The starting design is a 64-residue minibinder that lays a four-stranded sheet and its loops against a bacterial transcriptional repressor. All structures and binding outcomes here are computed, not measured.

Target sequence: MRRHTRQREAIVRLLRGTNTHPTADSIYEMVKKEIPNISKGTVYRNLKVLLETGEVSELNIRGTVSRFEAKKEIHSHFRCERCGRVFDIDEPVDQGIDRRVAEKTGFSVSHHQLEFRGLCCECRSESI

Starting binder sequence: QNYEEYIDIDDDGIVYAIISREYGRTAYVELEKLGDNKYRILDITLFGAENKDEFLALIKRIFQ

The two are predicted to dock like this:
């Protein structure tokens, strides 16, 4: 597993776990507690990448130092029919479904949720 | 033009600078070291909303 991917994932996880909208320097101090050898440059580089992918948003308040937040998205779920566990599926919600349903029905559609069902990896292994 | 400059080498050996100006404007600059205090800009990333063209021009002057 690449070190850059691990560092980038740590930044996203920390941002998802807070509502303080930290500055880049605050993110550096937070990440350094988990990855002591990380440099400021690596934090800024990963923020650049996360902004480019849309996983992080930059907040500029009246010309003050930029702050950052993780983009939150509604996720699909998988429910195991044997053990009952629910897993998050890392696929973005397709909002085109809402629009197509609204066009067909005339309803005002605000959102949808998608749930997959079946056997999780652990329960599947036990059945085989 | 007042700015603060921080130049270092990251944990992958990439030379970089962080340039900070008033009103929260910050730049992350990837550099190639050419010699003592001589650098070539490889990439510039700007943070902050205001006067980006002026800030870009300043950064190019700092490393040229």

At one end, binder Asp10, Asp11 and Asp12 meet a basic, polar patch formed by target Arg3, His4, Gln7, Ser39, Thr42 and Arg45. In the middle, binder Tyr16, Ile18, Thr26 and Tyr28 cover the target helix bearing Lys40, Gly41 and Tyr44, while binder Asp43 and Thr45 meet target Lys48. At the other end, binder Phe47 rests on a largely hydrophobic patch, and the neighboring Gly48 backbone makes hydrogen bonds to the target.

## Mutant 1

The first mutant is p.Asp12Leu + p.Tyr16Trp + p.Phe47Leu + p.Ala49Gly. Originally, Asp12 contacts target Arg3, His4 and Arg45; Tyr16, target Lys40 and Gly41; Phe47, target Tyr44, Leu51, Glu58 and Phe68; and Ala49, target Asn60.

Predicted affinity following these swaps turns out far lower, so the starting design stays. No reliable pose emerges, and no single swap can be blamed.

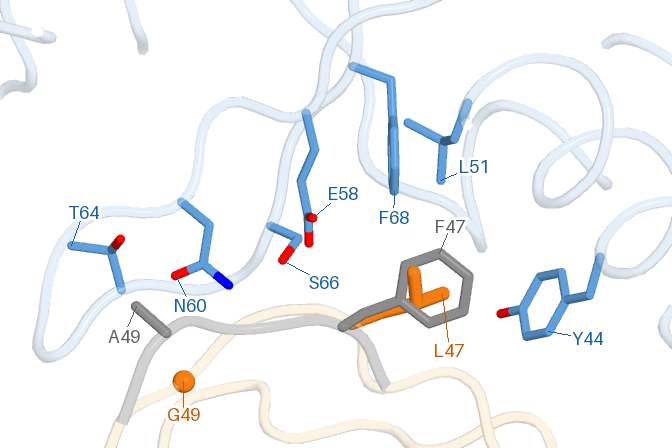
Swaps p.Phe47Leu + p.Ala49Gly, with old side chains gray, new ones orange, and target residues including Tyr44, Leu51 and Phe68 blue. These views use one predicted model apiece and draw its polar contacts as dashes; the text counts only contacts that most of the models share.

## Mutant 2

The swap p.Asp11Glu lengthens a loop residue that salt-bridges target Arg3 and hydrogen-bonds to target Gln7, Ser39 and Thr42.

When it is introduced, predicted binding improves, making this the running best. Glu11 lies against target Ile38 and Ser39, keeping hydrogen bonds to Ser39 and Thr42 and adding one to the Ser39 backbone. The extra reach seems to outweigh the salt bridges lost here and between binder Asp12 and target Arg45.

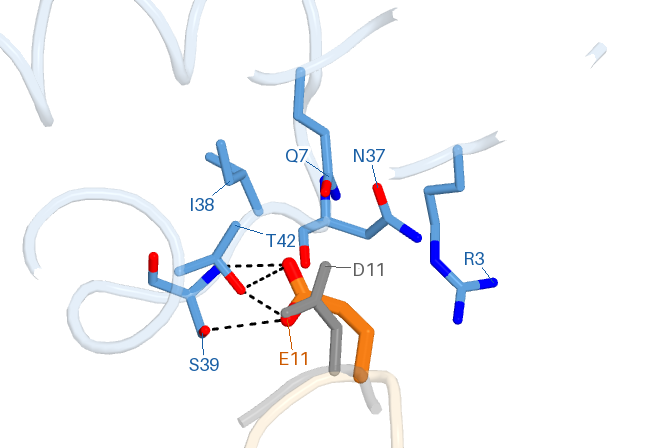
Swap p.Asp11Glu near target Arg3, Ile38, Ser39 and Thr42.

## Mutant 3

Next comes p.Glu11Asp + p.Glu30Ile + p.Ala49Pro + p.Glu50Asn. In the running best, Glu11 holds target Ser39 and Thr42, Glu30 and Ala49 graze target Arg45 and Asn60 respectively, and Glu50 salt-bridges target Arg62.

Once these swaps are made, the binder is predicted to bind far more loosely. Asp11 bonds to target Gln7 and Thr42 but misses Ser39, and binder Tyr28 loses a hydrogen bond to target Arg45. Undoing the earlier gain probably contributes.

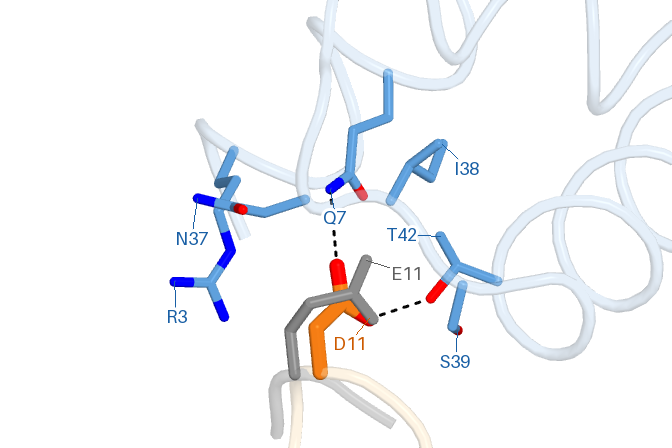
Swap p.Glu11Asp near target Gln7, Ser39 and Thr42.

## Mutant 4

The swap p.Tyr6Glu replaces a first-strand ring that leans on target Lys40.

Computed affinity turns out about unchanged, and the swap is not kept. Glu6 forms a salt bridge with the same lysine, apparently an even trade for the packing.

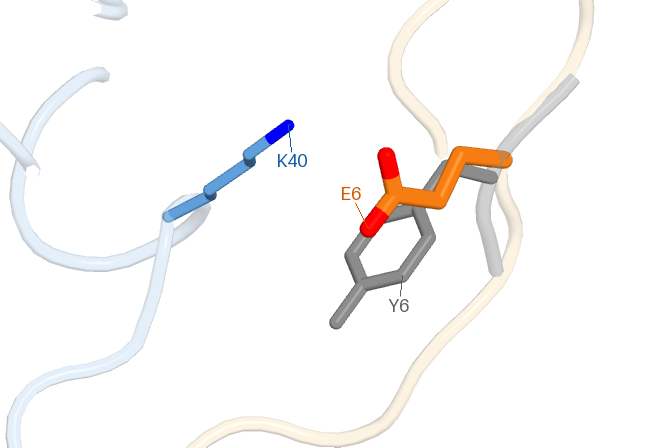
Swap p.Tyr6Glu beside target Lys40.

## Mutant 5

The swap p.Phe47Lys changes the fourth-strand residue nestled against target Tyr44, Leu51 and Phe68.

When it enters the running best, predicted binding declines sharply, with no dependable pose. This lone swap suggests that the ring is an anchor, and that a flexible, charged chain suits its hydrophobic surroundings poorly.

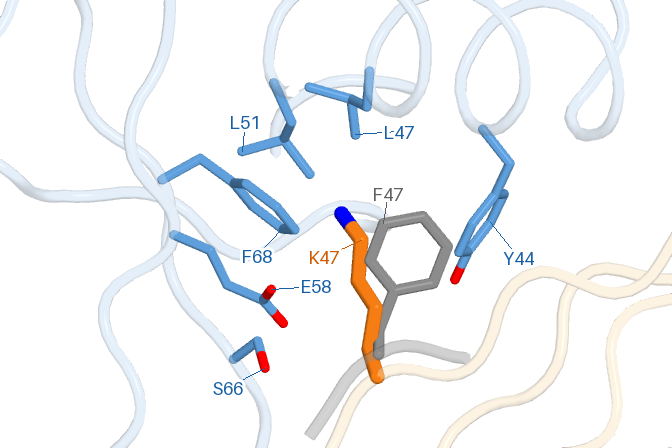
Swap p.Phe47Lys, laid onto the earlier pose, near target Tyr44, Leu51 and Phe68.

## Mutant 6

The swap p.Glu50Tyr replaces the loop acid paired with target Arg62.

With it in place, the binder is expected to bind about as before, and Glu50 stays. Tyr50 still lies along the arginine, so either packing compensates or the salt bridge is worth little.

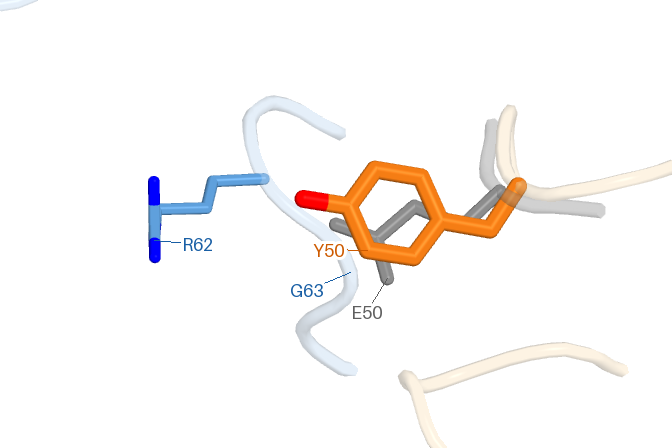
Swap p.Glu50Tyr beside target Arg62 and Gly63.

## Mutant 7

This mutant is p.Tyr6Phe + p.Glu30Tyr + p.Phe47Arg + p.Ala49Arg. Beforehand, Tyr6 touches target Lys40, Phe47 covers the hydrophobic patch, and Glu30 and Ala49 skim target Arg45 and Asn60.

Predicted affinity turns out far lower, and the binder's placement is uncertain. A charge replacing Phe47 is the likeliest cause, given mutant 5, though the other swaps may contribute.

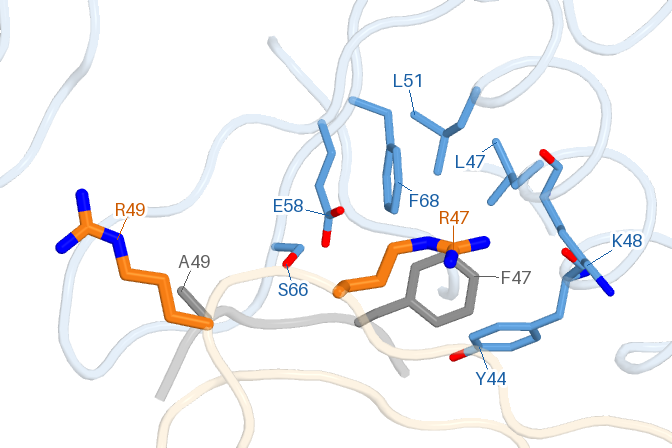
Swaps p.Phe47Arg + p.Ala49Arg, laid onto the earlier pose, near target Tyr44, Leu51, Glu58 and Phe68.

## Mutant 8

The swaps are p.Tyr16Thr + p.Tyr23Arg + p.Glu30Val + p.Glu50Ala. Second-strand Tyr16 covers target Lys40 and Gly41, hydrogen-bonding to the glycine backbone. The other three touch target Gly63, Arg45 and Arg62, respectively.

When they are introduced, modelled binding declines steeply. Thr16 and Arg23 make only glancing contacts, Val30 and Ala50 make no lasting ones, and binder Tyr28 loses its bond to target Arg45. Threonine is plausibly too short to replace the ring, but its effect is not isolated.

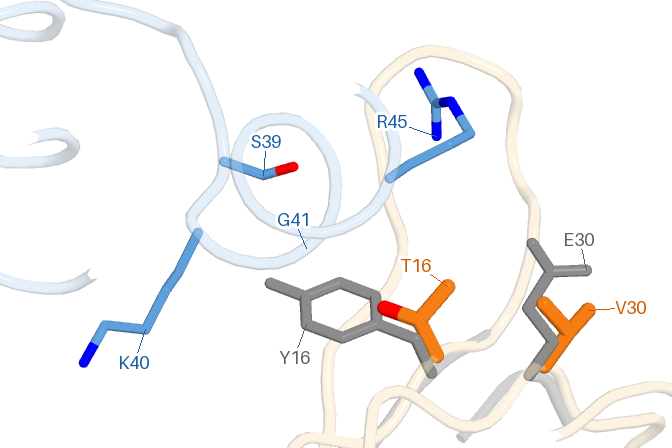
Swaps p.Tyr16Thr + p.Glu30Val near target Lys40, Gly41 and Arg45.

## Mutant 9

The swap p.Glu50Gln removes the charge facing target Arg62 while preserving side-chain length.

Once it is made, the binder is predicted to bind much as before, leaving the running best unchanged. Gln50 rests against the arginine, suggesting that the salt bridge is dispensable.

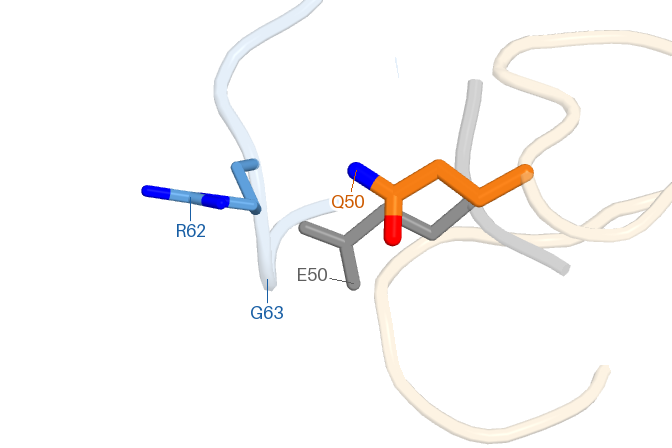
Swap p.Glu50Gln beside target Arg62 and Gly63.

## Mutant 10

This mutant combines p.Tyr6His + p.Glu11Asp + p.Asp12Asn + p.Glu30Phe. Glu11 bonds to target Ser39 and Thr42, and Asp12 to target Arg3 and His4. Tyr6 meets target Lys40, and Glu30 brushes target Arg45.

Computed affinity turns out much lower, with no trustworthy pose to inspect. Shortening one loop acid and neutralizing the next may loosen the hold on the basic patch.

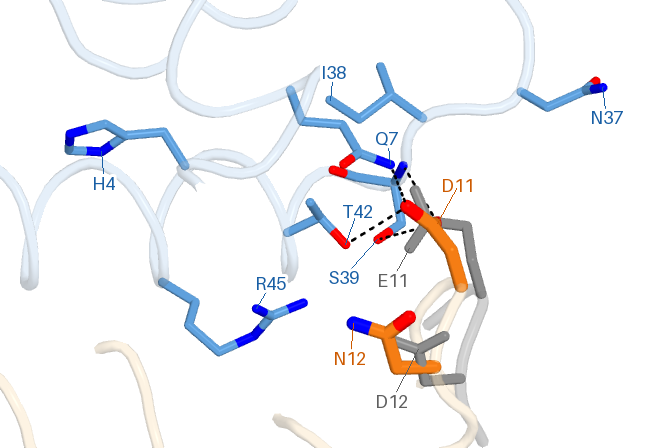
Swaps p.Glu11Asp + p.Asp12Asn near target His4, Ser39, Thr42 and Arg45.

## Mutant 11

The swap p.Glu50His puts an imidazole ring in place of the acid bridging to target Arg62.

When it is introduced, predicted binding holds steady, and the swap is not carried forward. His50 contacts the arginine without a salt bridge, another sign of a permissive position.

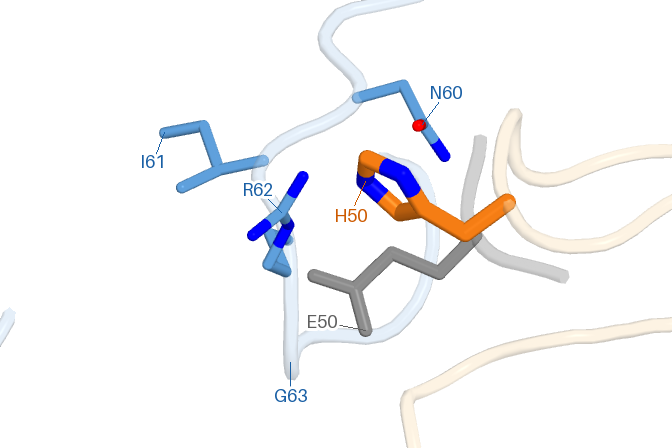
Swap p.Glu50His near target Asn60, Arg62 and Gly63.

## Mutant 12

Next is p.Glu11Tyr + p.Tyr16Trp + p.Asp43Ile + p.Ala49Ser. Glu11 engages target Ser39 and Thr42, Tyr16 covers target Lys40 and Gly41, Asp43 salt-bridges target Lys48, and Ala49 grazes target Asn60.

With these swaps, the binder is expected to bind far more loosely. Its position is unresolved, so added bulk and the loss of two acids facing a basic surface are only candidate explanations.

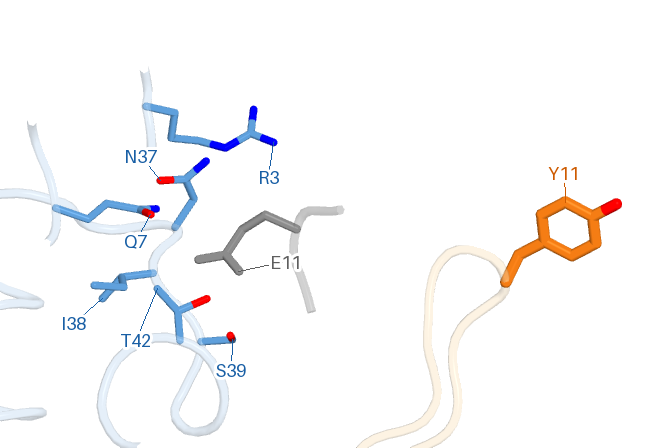
Swap p.Glu11Tyr, laid onto the earlier pose, near target Asn37, Ser39 and Thr42.

## Mutant 13

The swap p.Asp10Glu extends the first-strand acid that pairs with target Arg45.

Predicted affinity turns out far lower. Glu10 keeps that salt bridge but also bonds to target Ser39 and Thr42. Binder Glu11 loses its bonds to those side chains and takes over target Arg3 from binder Asp12. The longer acid appears to displace its neighbor from a favorable site.

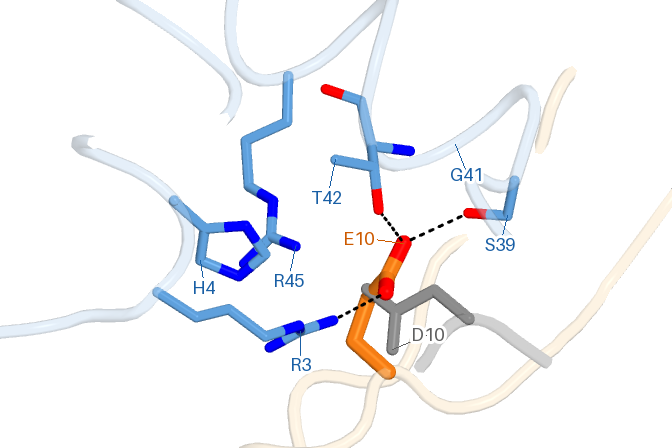
Swap p.Asp10Glu near target Arg3, Ser39, Thr42 and Arg45.

## Mutant 14

The swaps are p.Glu11Tyr + p.Tyr23Met + p.Gly24Asp + p.Glu50Arg. Beforehand, Glu11 holds target Ser39 and Thr42, Tyr23 and Gly24 border the target loop from Gly63 to Ser66, and Glu50 pairs with target Arg62.

When they enter the running best, computed binding declines sharply. Met23 and Asp24 hydrogen-bond to that loop, but Tyr11 shifts to target Asn37, and Arg50 brings positive charge close to target Arg62. Lost Glu11 bonds and repulsion could both matter.

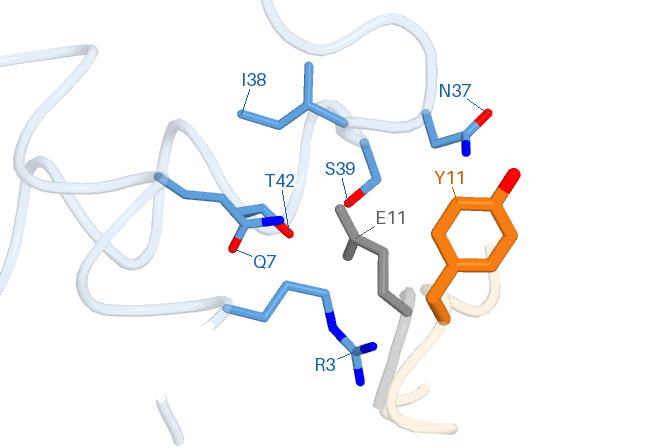
Swap p.Glu11Tyr near target Asn37, Ser39 and Thr42.

## Mutant 15

The swap p.Ala49Gln enlarges a loop residue that only just reaches target Asn60.

Once it is made, the binder is predicted to bind about as before, so Ala49 stays. Gln49 makes fuller contact with the asparagine, which apparently adds little.

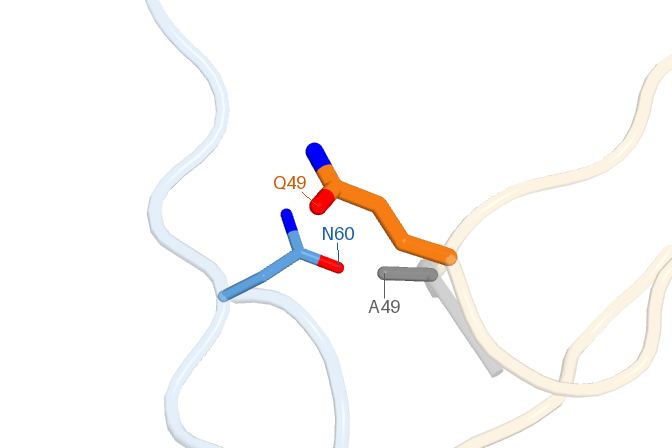
Swap p.Ala49Gln beside target Asn60.

## Mutant 16

The swap p.Glu50Asp shortens the acid paired with target Arg62.

Modelled affinity turns out essentially unchanged, and the running best stands. Asp50 has no persistent target contact, suggesting that even the packing here is unnecessary.

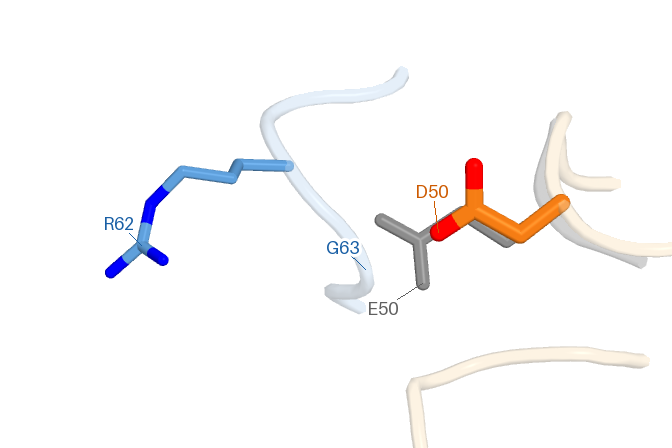
Swap p.Glu50Asp near target Arg62 and Gly63.

## Mutant 17

The swap p.Asp10Thr puts a small neutral residue in place of the acid bridging to target Arg45.

When it is introduced, predicted binding holds steady, and Asp10 is retained. Thr10 touches target Gly41. Target Arg45 loses its bond to binder Tyr28 but gains binder Ile14 and Asp12 as partners, the latter giving up its bridge to target Arg3. This rearrangement may compensate, and unlike mutant 13 it spares the bonds of binder Glu11.

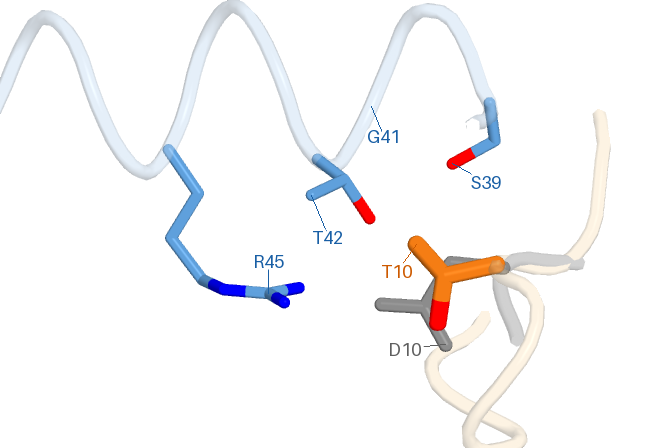
Swap p.Asp10Thr near target Gly41 and Arg45.

## Mutant 18

This mutant is p.Tyr6Glu + p.Glu11Asp + p.Glu50Gly + p.Ala57Glu. Tyr6 contacts target Lys40; Glu11, target Ile38, Ser39 and Thr42; and Glu50, target Arg62. Helical Ala57 has no stable target partner.

With these swaps, the binder is predicted to bind more loosely. Glu6 salt-bridges the lysine, while Gly50 and Glu57 make no lasting contact. Asp11 bonds to target Arg3, Gln7, Ser39 and Thr42 but misses Ile38 and the Ser39 backbone. That reversal probably contributes, perhaps alongside binder Tyr16 leaving target Lys40 and binder Tyr28 losing its bond to target Arg45.

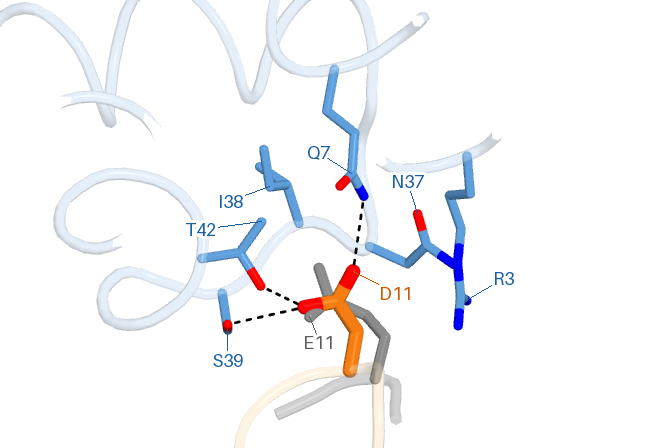
Swap p.Glu11Asp near target Arg3, Gln7, Ser39 and Thr42.

## Mutant 19

The swaps are p.Tyr6Glu + p.Ser20Lys + p.Arg21Asp + p.Gly24Tyr. Tyr6 leans on target Lys40, second-strand Ser20 and Arg21 lack stable target contacts, and third-strand Gly24 skims target Thr64, Val65 and Ser66.

Predicted affinity following these swaps turns out higher, and all four are kept. Lys20 salt-bridges target Asp25, and Tyr24 lies across target Gly63, Thr64 and Val65, while binder Tyr23 leaves that loop. Glu6 packs and pairs with target Lys40, and Asp21 remains unengaged. Since p.Tyr6Glu alone is neutral, the new contacts of Lys20 and Tyr24 are plausible sources of the gain, though neither is tested separately.

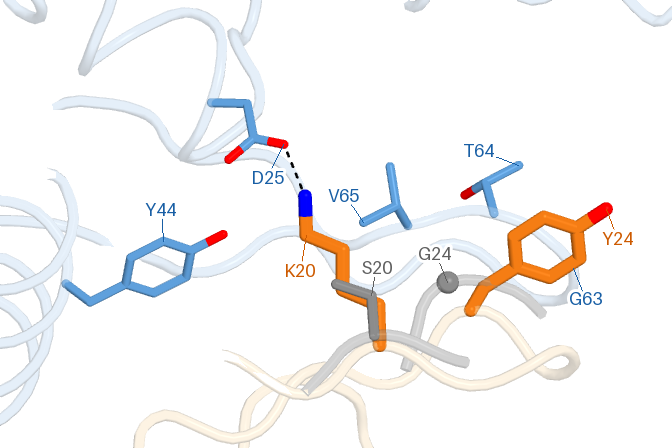
Swaps p.Gly24Tyr + p.Ser20Lys near target Asp25, Gly63, Thr64 and Val65.

## The overall best

Mutant 19 is the overall best, with predicted binding far stronger than at the start. It carries p.Tyr6Glu + p.Asp11Glu + p.Ser20Lys + p.Arg21Asp + p.Gly24Tyr, and its interface is modelled with confidence.

Final binder sequence: QNYEEEIDIDEDGIVYAIIKDEYYRTAYVELEKLGDNKYRILDITLFGAENKDEFLALIKRIFQ

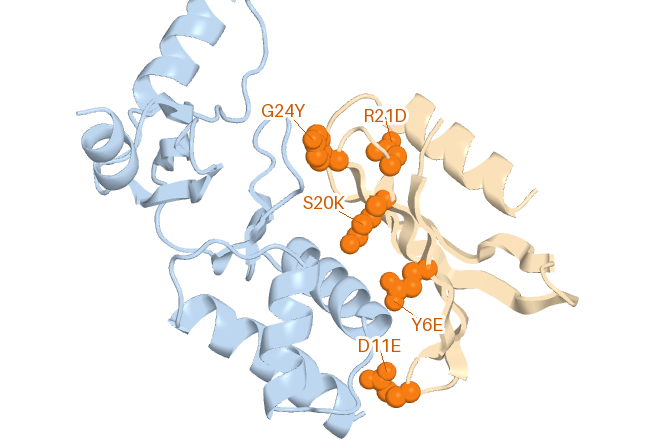
The whole final complex, with the target pale blue, the binder pale orange, and side chains that differ from the start as orange spheres.

## What the target wants

The predictions favor an aromatic sheet face with an acidic loop at one end. Binder position 47 suits phenylalanine, against target Tyr44, Leu51 and Phe68. Position 11 prefers glutamate to aspartate for reaching target Ser39 and Thr42, the only gain traced to a single swap. Beside it, position 10 suits a short residue, aspartate or threonine. Binder Asp12, Tyr16 and Asp43 look worth keeping, although they are only changed in groups, and the untested Ile18 and Tyr28 help cover the target helix.

The predictions also favor the combination that includes binder Glu6 facing target Lys40, binder Lys20 facing target Asp25, and binder Tyr24 on the target loop. Binder position 49 accepts glutamine, and position 50 accepts several neutral or acidic residues, without predicted gain. The changes to avoid are a positive charge in place of Phe47, a glutamate at position 10 that competes with Glu11, shortening Glu11 and, less certainly, replacing it with a bulky ring.